# Side-chain replacements in an antibody Fv against a DUF1858 protein

This site on a DUF1858 domain-containing protein from Bacillota mixes charged and nonpolar side chains across helices and loops, so a binder must cover greasy surface without stranding polar groups. All structures and binding effects described here were computed, and none was measured at the bench.

Target sequence: MMKIIQLNNSLYDICQKHPEVISIMSELGFTHINKPGLLQTAGKVMTIEKGCKMRGIPFDMVAKTFEQHGFTLMED

Starting Fv: VH: EVQLQESGAELMKPGASVKISCKATGYTFTDYFMEWIKQRPGHSLEWIGEIDPEFGIKYYNEKVKGKVTFTADASSNTAYMQLSSLTSEDSAVYYCARGGFIFAYWGQGTTLTVSS VL: DIELTQSPATLSVTPGDSVSLSCRASQSASQFLHWYQQKSHESPRLLIKYISMSMSGIPSRFSGSGSGTDFTLSINSVETEDFGVYFCQQSLDQPFTFGGGTKLDIK

Computed backbone of the complex, before any changes:
Amino acid sequence: MMKIIQLNNSLYDICQKHPEVISIMSELGFTHINKPGLLQTAGKVMTIEKGCKMRGIPFDMVAKTFEQHGFTLMED
Amino acid sequence: EVQLQESGAELMKPGASVKISCKATGYTFTDYFMEWIKQRPGHSLEWIGEIDPEFGIKYYNEKVKGKVTFTADASSNTAYMQLSSLTSEDSAVYYCARGGFIFAYWGQGTTLTVSS
Amino acid sequence: DIELTQSPATLSVTPGDSVSLSCRASQSASQFLHWYQQKSHESPRLLIKYISMSMSGIPSRFSGSGSGTDFTLSINSVETEDFGVYFCQQSLDQPFTFGGGTKLDIK
Repeated sequence: MMKIIQLNNSLYDICQKHPEVISIMSELGFTHINKPGLLQTAGKVMTIEKGCKMRGIPFDMVAKTFEQHGFTLMED
Repeated sequence: EVQLQESGAELMKPGASVKISCKATGYTFTDYFMEWIKQRPGHSLEWIGEIDPEFGIKYYNEKVKGKVTFTADASSNTAYMQLSSLTSEDSAVYYCARGGFIFAYWGQGTTLTVSS
Repeated sequence: DIELTQSPATLSVTPGDSVSLSCRASQSASQFLHWYQQKSHESPRLLIKYISMSMSGIPSRFSGSGSGTDFTLSINSVETEDFGVYFCQQSLDQPFTFGGGTKLDIK
């Protein structure tokens, strides 16, 4: 069963609904997501897409990783 | 065309401070991390850290804790790295690079010489 | 920290030789392993990102392979313009780290 993540949602909102996304983001090199308070501050204005752009990670690599964990990334 | 232009070479005495600038053109400055990398003569590259110029979030290599401060000025598309309490071990070429997880665009390097 | 060990430190070859440069990580770097070329008195140049993805404009004689902890940069039929130092770099975990480099030298 594939769960849907809407890409226009903040990283904070996504992780609140699907806590396992925290570990997926760490697998993609976003290890700072585990710092206390960071998700509750920067995460409220960050999106998966923006984070990937800022880090220069190919989006298809990100989408594949999420797919391997049972998530489909969707644009509104 | 993406370009990163660093400030000119610096000759400094031990104990002084220096501020190196990196002016970015050809892309939206606030969309990417700016990285700073040190290279001593005949040595490998050492990642110093990075700054997110949009949110001001900074990550430093623990090896440079207390030595280095990053700032960024979005109005001038310029990132800065300040080194304090200079010693001869700070003599190196310092690069800025447009970052993230890969460093596709680099400044020309700023040579810092610290000598008594 | 993820340490990267490159071997050999120096590789002396004749133009036309094919070579392989090794990079070994102290723990898995996953897909976050990249290769740079640096010529004398120049800034590094990104050649290969994410193990095997060539940057635009990089000659096809350069290729990357590997996985996990063992990575290879291959240069088929070395040209005189290829001499310089090659670095691997990981970006899975901070601090980001570089290997010690392999100097590709003319024999």

Heavy- and light-chain residues carry H: and L:, target residues have no prefix, and numbering runs sequentially along each chain. Each design was made from the incumbent, the best design so far, and compared with it. The starting Fv had no reliably modelled binding orientation.

## 1. L:Tyr50 to Ile

This CDR-L2 variant was predicted to associate less readily than the incumbent. Isoleucine removed an aromatic ring and a hydroxyl, but neither version docked convincingly, so contacts could not explain the decline.

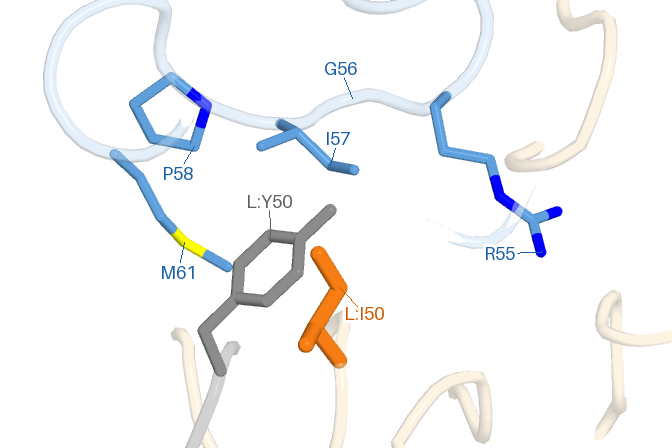
L:Tyr50 to Ile near target Arg55, Gly56, Ile57, Pro58 and Met61, with the old side chain gray, the new one orange and target residues blue. In every panel, a dashed line is a polar contact in that particular model; the text follows the consensus of the predictions, so the two can differ.

## 2. L:Gln31 to Val

Modelled engagement with the target faded. A flexible amide in CDR-L1 gave way to a short, branched hydrocarbon. The orientation remained uncertain, leaving the cause unknown.

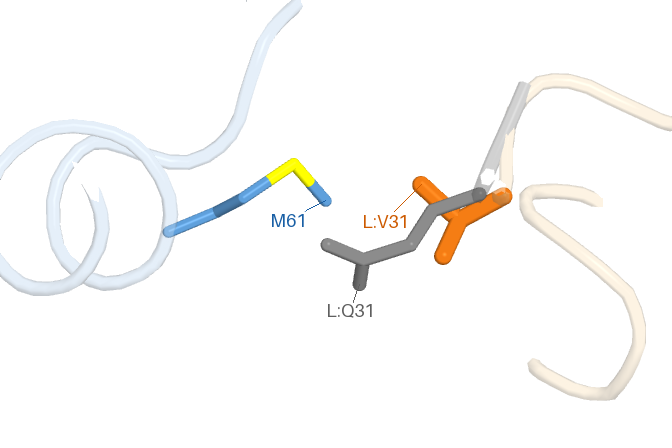
L:Gln31 to Val near target Met61.

## 3. L:Gln94 to Glu

Predicted binding was greatly enhanced, and this design became the incumbent. A well-defined complex emerged, in which L:Glu94 of CDR-L3 hydrogen-bonded to target His32 and lay against it. Glutamate is close to glutamine in size, so the gain probably came from its carboxylate, a stronger hydrogen-bond acceptor for the imidazole.

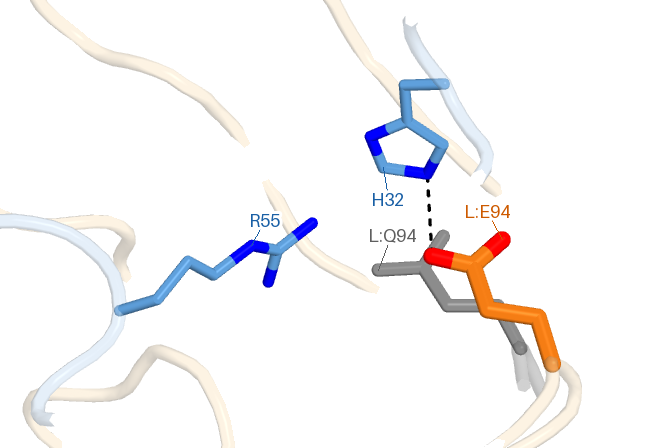
L:Gln94 to Glu with target His32 and Arg55.

## 4. H:Tyr32 to Leu

Benchmarked against the incumbent, this CDR-H1 variant ranked far lower for predicted binding. Tyrosine had only grazed Lys53 and Met54, yet with leucine the complex became uncertain. Such light contact did not account for the loss; the ring may also have supported its own loop.

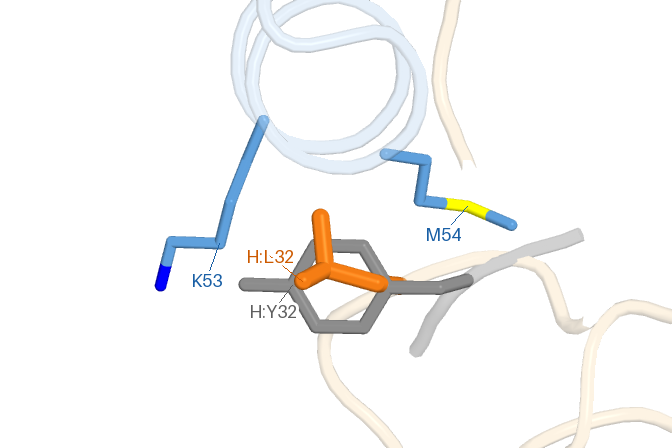
H:Tyr32 to Leu with target Lys53 and Met54.

## 5. H:Phe33 to Arg

Computed binding was much lower. The CDR-H1 phenylalanine had rested on Met54 and Arg55, and arginine yielded no dependable orientation. It likely sacrificed nonpolar packing while bringing a positive charge close to Arg55.

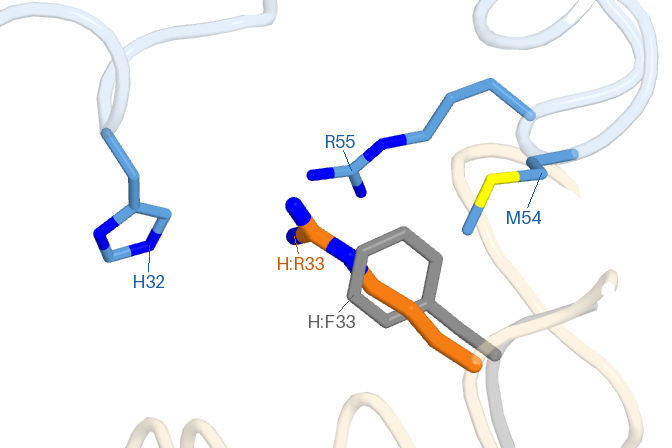
H:Phe33 to Arg with target His32, Met54 and Arg55.

## 6. L:Met53 to Gln

Predicted affinity declined sharply. The CDR-L2 methionine had lain against Pro58, whereas the glutamine variant could not be placed reliably. Proline's ring offers no hydrogen-bonding partner, so an amide of similar length was presumably a poor substitute for the thioether.

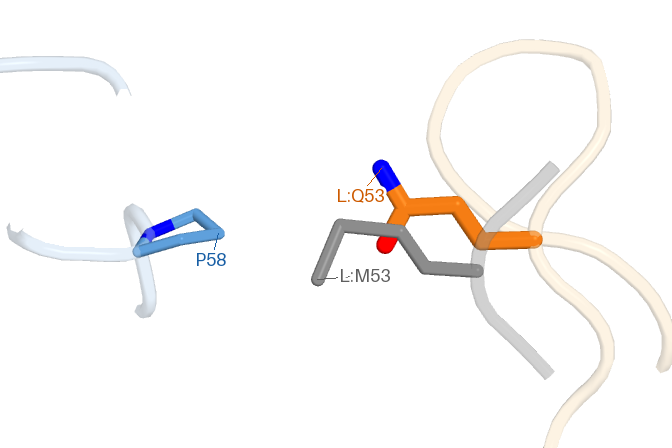
L:Met53 to Gln with target Pro58.

## 7. H:Tyr59 to Trp

The variant was expected to associate far less readily. Tyrosine in CDR-H2 had packed against target His32 and Lys35, and tryptophan left the docking unresolved. The indole retained aromatic character but may have been the wrong shape for this space.

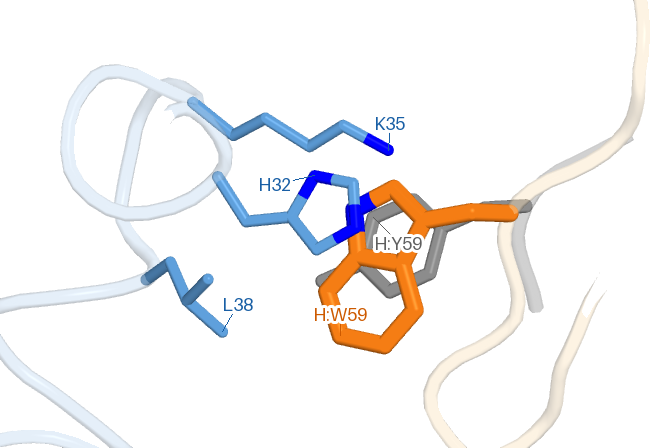
H:Tyr59 to Trp with target His32, Lys35 and Leu38.

## 8. H:Phe101 to Ile

Modelled engagement weakened severely. This CDR-H3 ring had contacted Gly29, Phe30, Arg55 and Ile57, while its backbone hydrogen-bonded to that of Arg55. Isoleucine gave no trustworthy complex, suggesting that hydrophobicity alone could not replace a broad, flat ring.

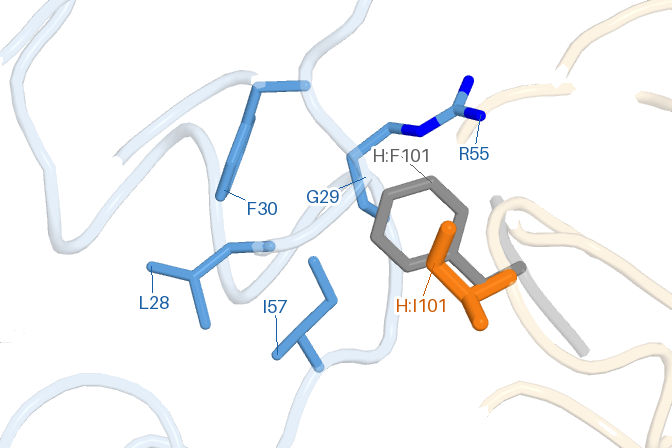
H:Phe101 to Ile with target Leu28, Gly29, Phe30, Arg55 and Ile57.

## 9. H:Tyr59 to Ser

Predicted binding was diminished. Serine hydrogen-bonded to target His32 but gave up tyrosine's packing on that residue and Lys35. H:Phe33 gained packing on the histidine, H:Glu50 a hydrogen bond to it, and H:Lys58 a backbone hydrogen bond to Lys35, while L:Glu94 no longer packed against the histidine. The new contacts apparently did not compensate. With both a larger and a smaller residue faring worse, tyrosine seemed well sized.

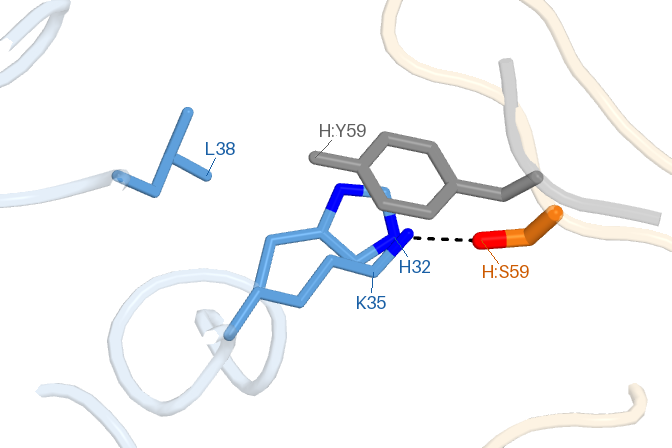
H:Tyr59 to Ser with target His32, Lys35 and Leu38.

## 10. H:Phe55 to Asp

This CDR-H2 variant ranked well below the incumbent for computed binding. Phenylalanine had covered Val45, and aspartate left no settled orientation. A carboxylate facing valine would probably shed water without gaining a polar partner.

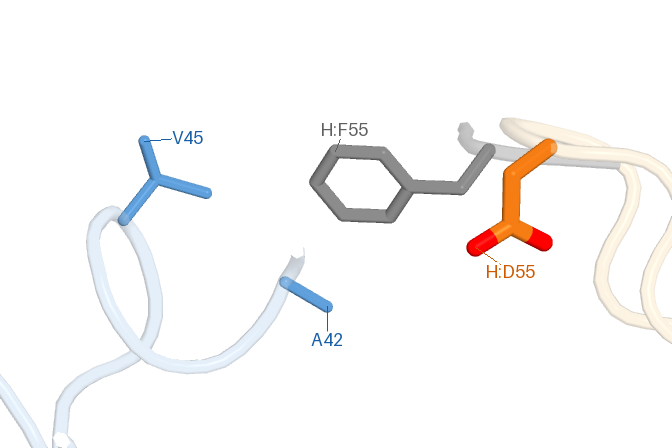
H:Phe55 to Asp with target Ala42 and Val45.

## 11. L:Leu92 to Gly

Predicted binding was much lower. The CDR-L3 leucine had merely brushed Glu27, Gly29 and Thr31, and glycine made no persistent target contact. L:Phe32 gained packing on Met61, but it and L:Tyr50 lost packing on Ile57, as did H:Phe101 on Phe30. Leucine may therefore have helped position the surrounding rings.

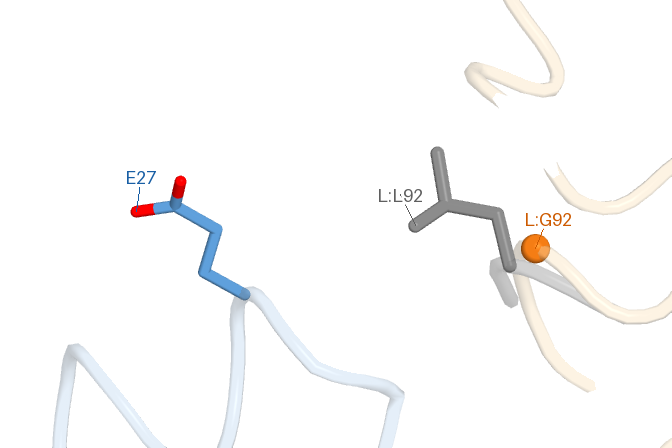
L:Leu92 to Gly with target Glu27.

## 12. H:Gly100 to Asp

Computed affinity fell steeply. Glycine in CDR-H3 had made only glancing contact with Met54 and Arg55, and the aspartate variant did not dock convincingly. Despite the nearby positive charge, there may have been no room for a side chain.

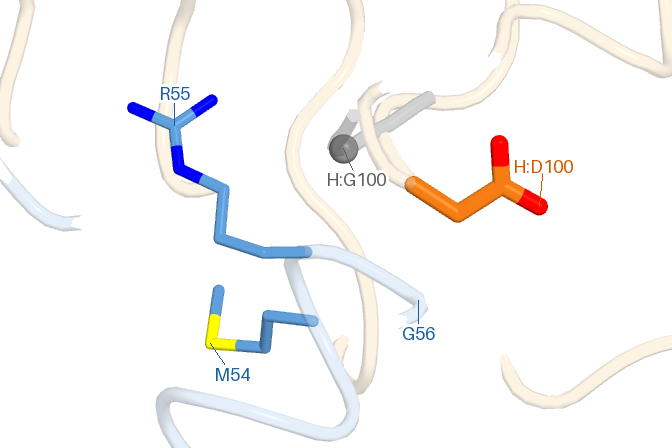
H:Gly100 to Asp with target Met54, Arg55 and Gly56.

## 13. H:Glu54 to Leu

The variant was predicted to associate more readily and became the incumbent, retaining L:Glu94. The CDR-H2 glutamate had formed a salt bridge with Lys50, whereas leucine made no lasting target contact. The contacts thus did not explain the gain, although a salt bridge can return less than it costs to desolvate.

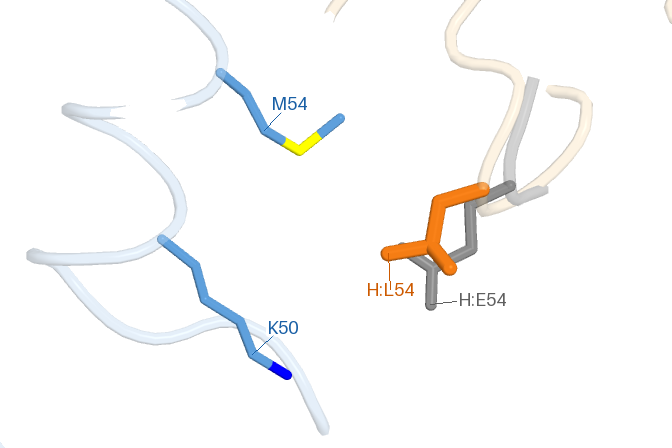
H:Glu54 to Leu with target Lys50 and Met54.

## 14. L:Phe32 to His

Modelled engagement strengthened, and this replacement joined L:Glu94 and H:Leu54 in the incumbent. The CDR-L1 phenylalanine had packed on Leu28 and Ile57. Histidine lost the Ile57 contact but stayed against Leu28 and hydrogen-bonded to its backbone. A ring able to both pack and donate a hydrogen bond probably suited this helix end better.

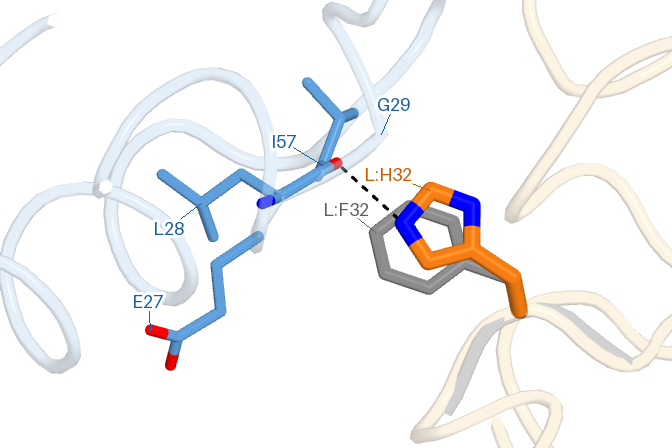
L:Phe32 to His with target Glu27, Leu28, Gly29 and Ile57.

## 15. H:Phe33 to Ser

Predicted binding was greatly diminished. Serine was too short to reproduce the ring's packing on Met54 and Arg55, and the orientation became uncertain. Since neutral serine and cationic arginine both fared badly, loss of the ring was the likelier common cause than charge.

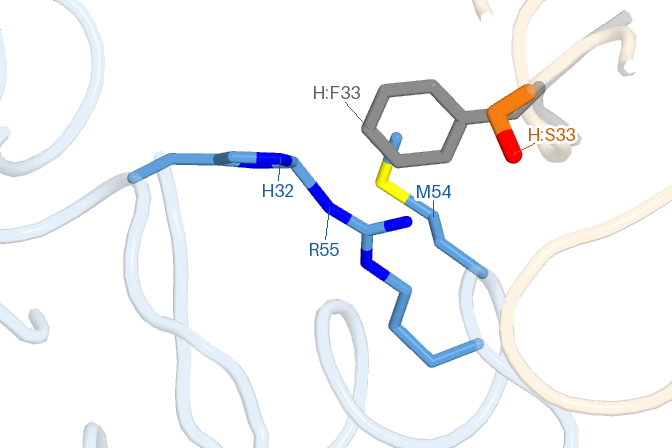
H:Phe33 to Ser with target His32, Met54 and Arg55.

## 16. H:Gly100 to Trp

Against the incumbent, this variant ranked far lower for predicted binding. Glycine's light touch on Met54 and Arg55 gave way to an unresolved complex. Together with the aspartate result, this suggested a position that lacked space or needed glycine's backbone flexibility.

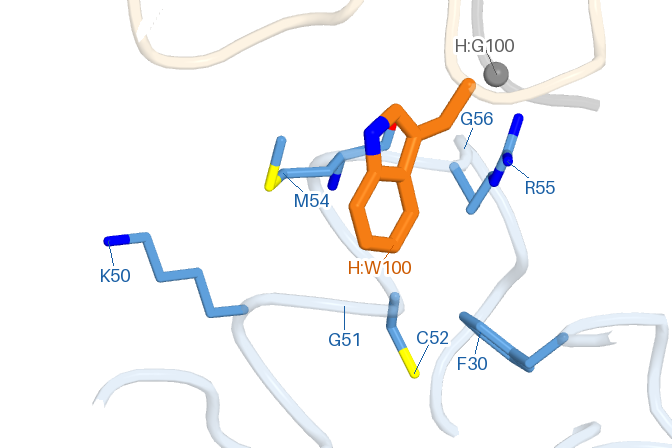
H:Gly100 to Trp laid onto the incumbent's pose, with target Phe30, Lys50, Gly51, Cys52, Met54, Arg55 and Gly56.

## The best design

The best design carried L:Gln94 to Glu, H:Glu54 to Leu and L:Phe32 to His. Its predicted binding far exceeded that of the starting Fv, and its interface was modelled with confidence.

Final Fv: VH: EVQLQESGAELMKPGASVKISCKATGYTFTDYFMEWIKQRPGHSLEWIGEIDPLFGIKYYNEKVKGKVTFTADASSNTAYMQLSSLTSEDSAVYYCARGGFIFAYWGQGTTLTVSS VL: DIELTQSPATLSVTPGDSVSLSCRASQSASQHLHWYQQKSHESPRLLIKYISMSMSGIPSRFSGSGSGTDFTLSINSVETEDFGVYFCQQSLDEPFTFGGGTKLDIK

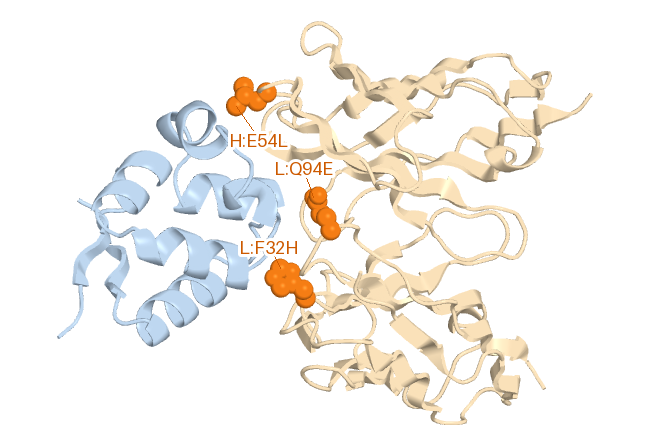
The whole final complex, with the target pale blue, the binder pale orange and side chains that differ from the start as orange spheres.

## What the target wants from a binder

The predictions favored aromatic packing across the interface: H:Phe101 against Gly29, Phe30, Arg55 and Ile57, H:Phe33 on Met54 and Arg55, H:Phe55 on Ala42 and Val45, and H:Tyr32 beside Lys53. L:Tyr50 covered Gly56, Ile57, Pro58 and Met61 and hydrogen-bonded to the Gly56 backbone. Pro58 also favored the nonpolar L:Met53, while L:Gln31 lay against Met61.

Polar groups were favored at specific points. Target His32 took hydrogen bonds from the carboxylate of L:Glu94 and from H:Tyr59, and the Leu28 backbone paired with L:His32. H:Asp31 and H:Glu50 formed salt bridges with Lys53 and Arg55, respectively, though neither was varied. The salt bridge to Lys50 appeared dispensable, with leucine preferred at H:54.

The predictions disfavored replacing the heavy-chain aromatic rings, setting polar groups against Val45 or Pro58, adding a side chain at H:Gly100, and stripping the one from L:Leu92. Sparse direct contact did not mean that a position was free to change.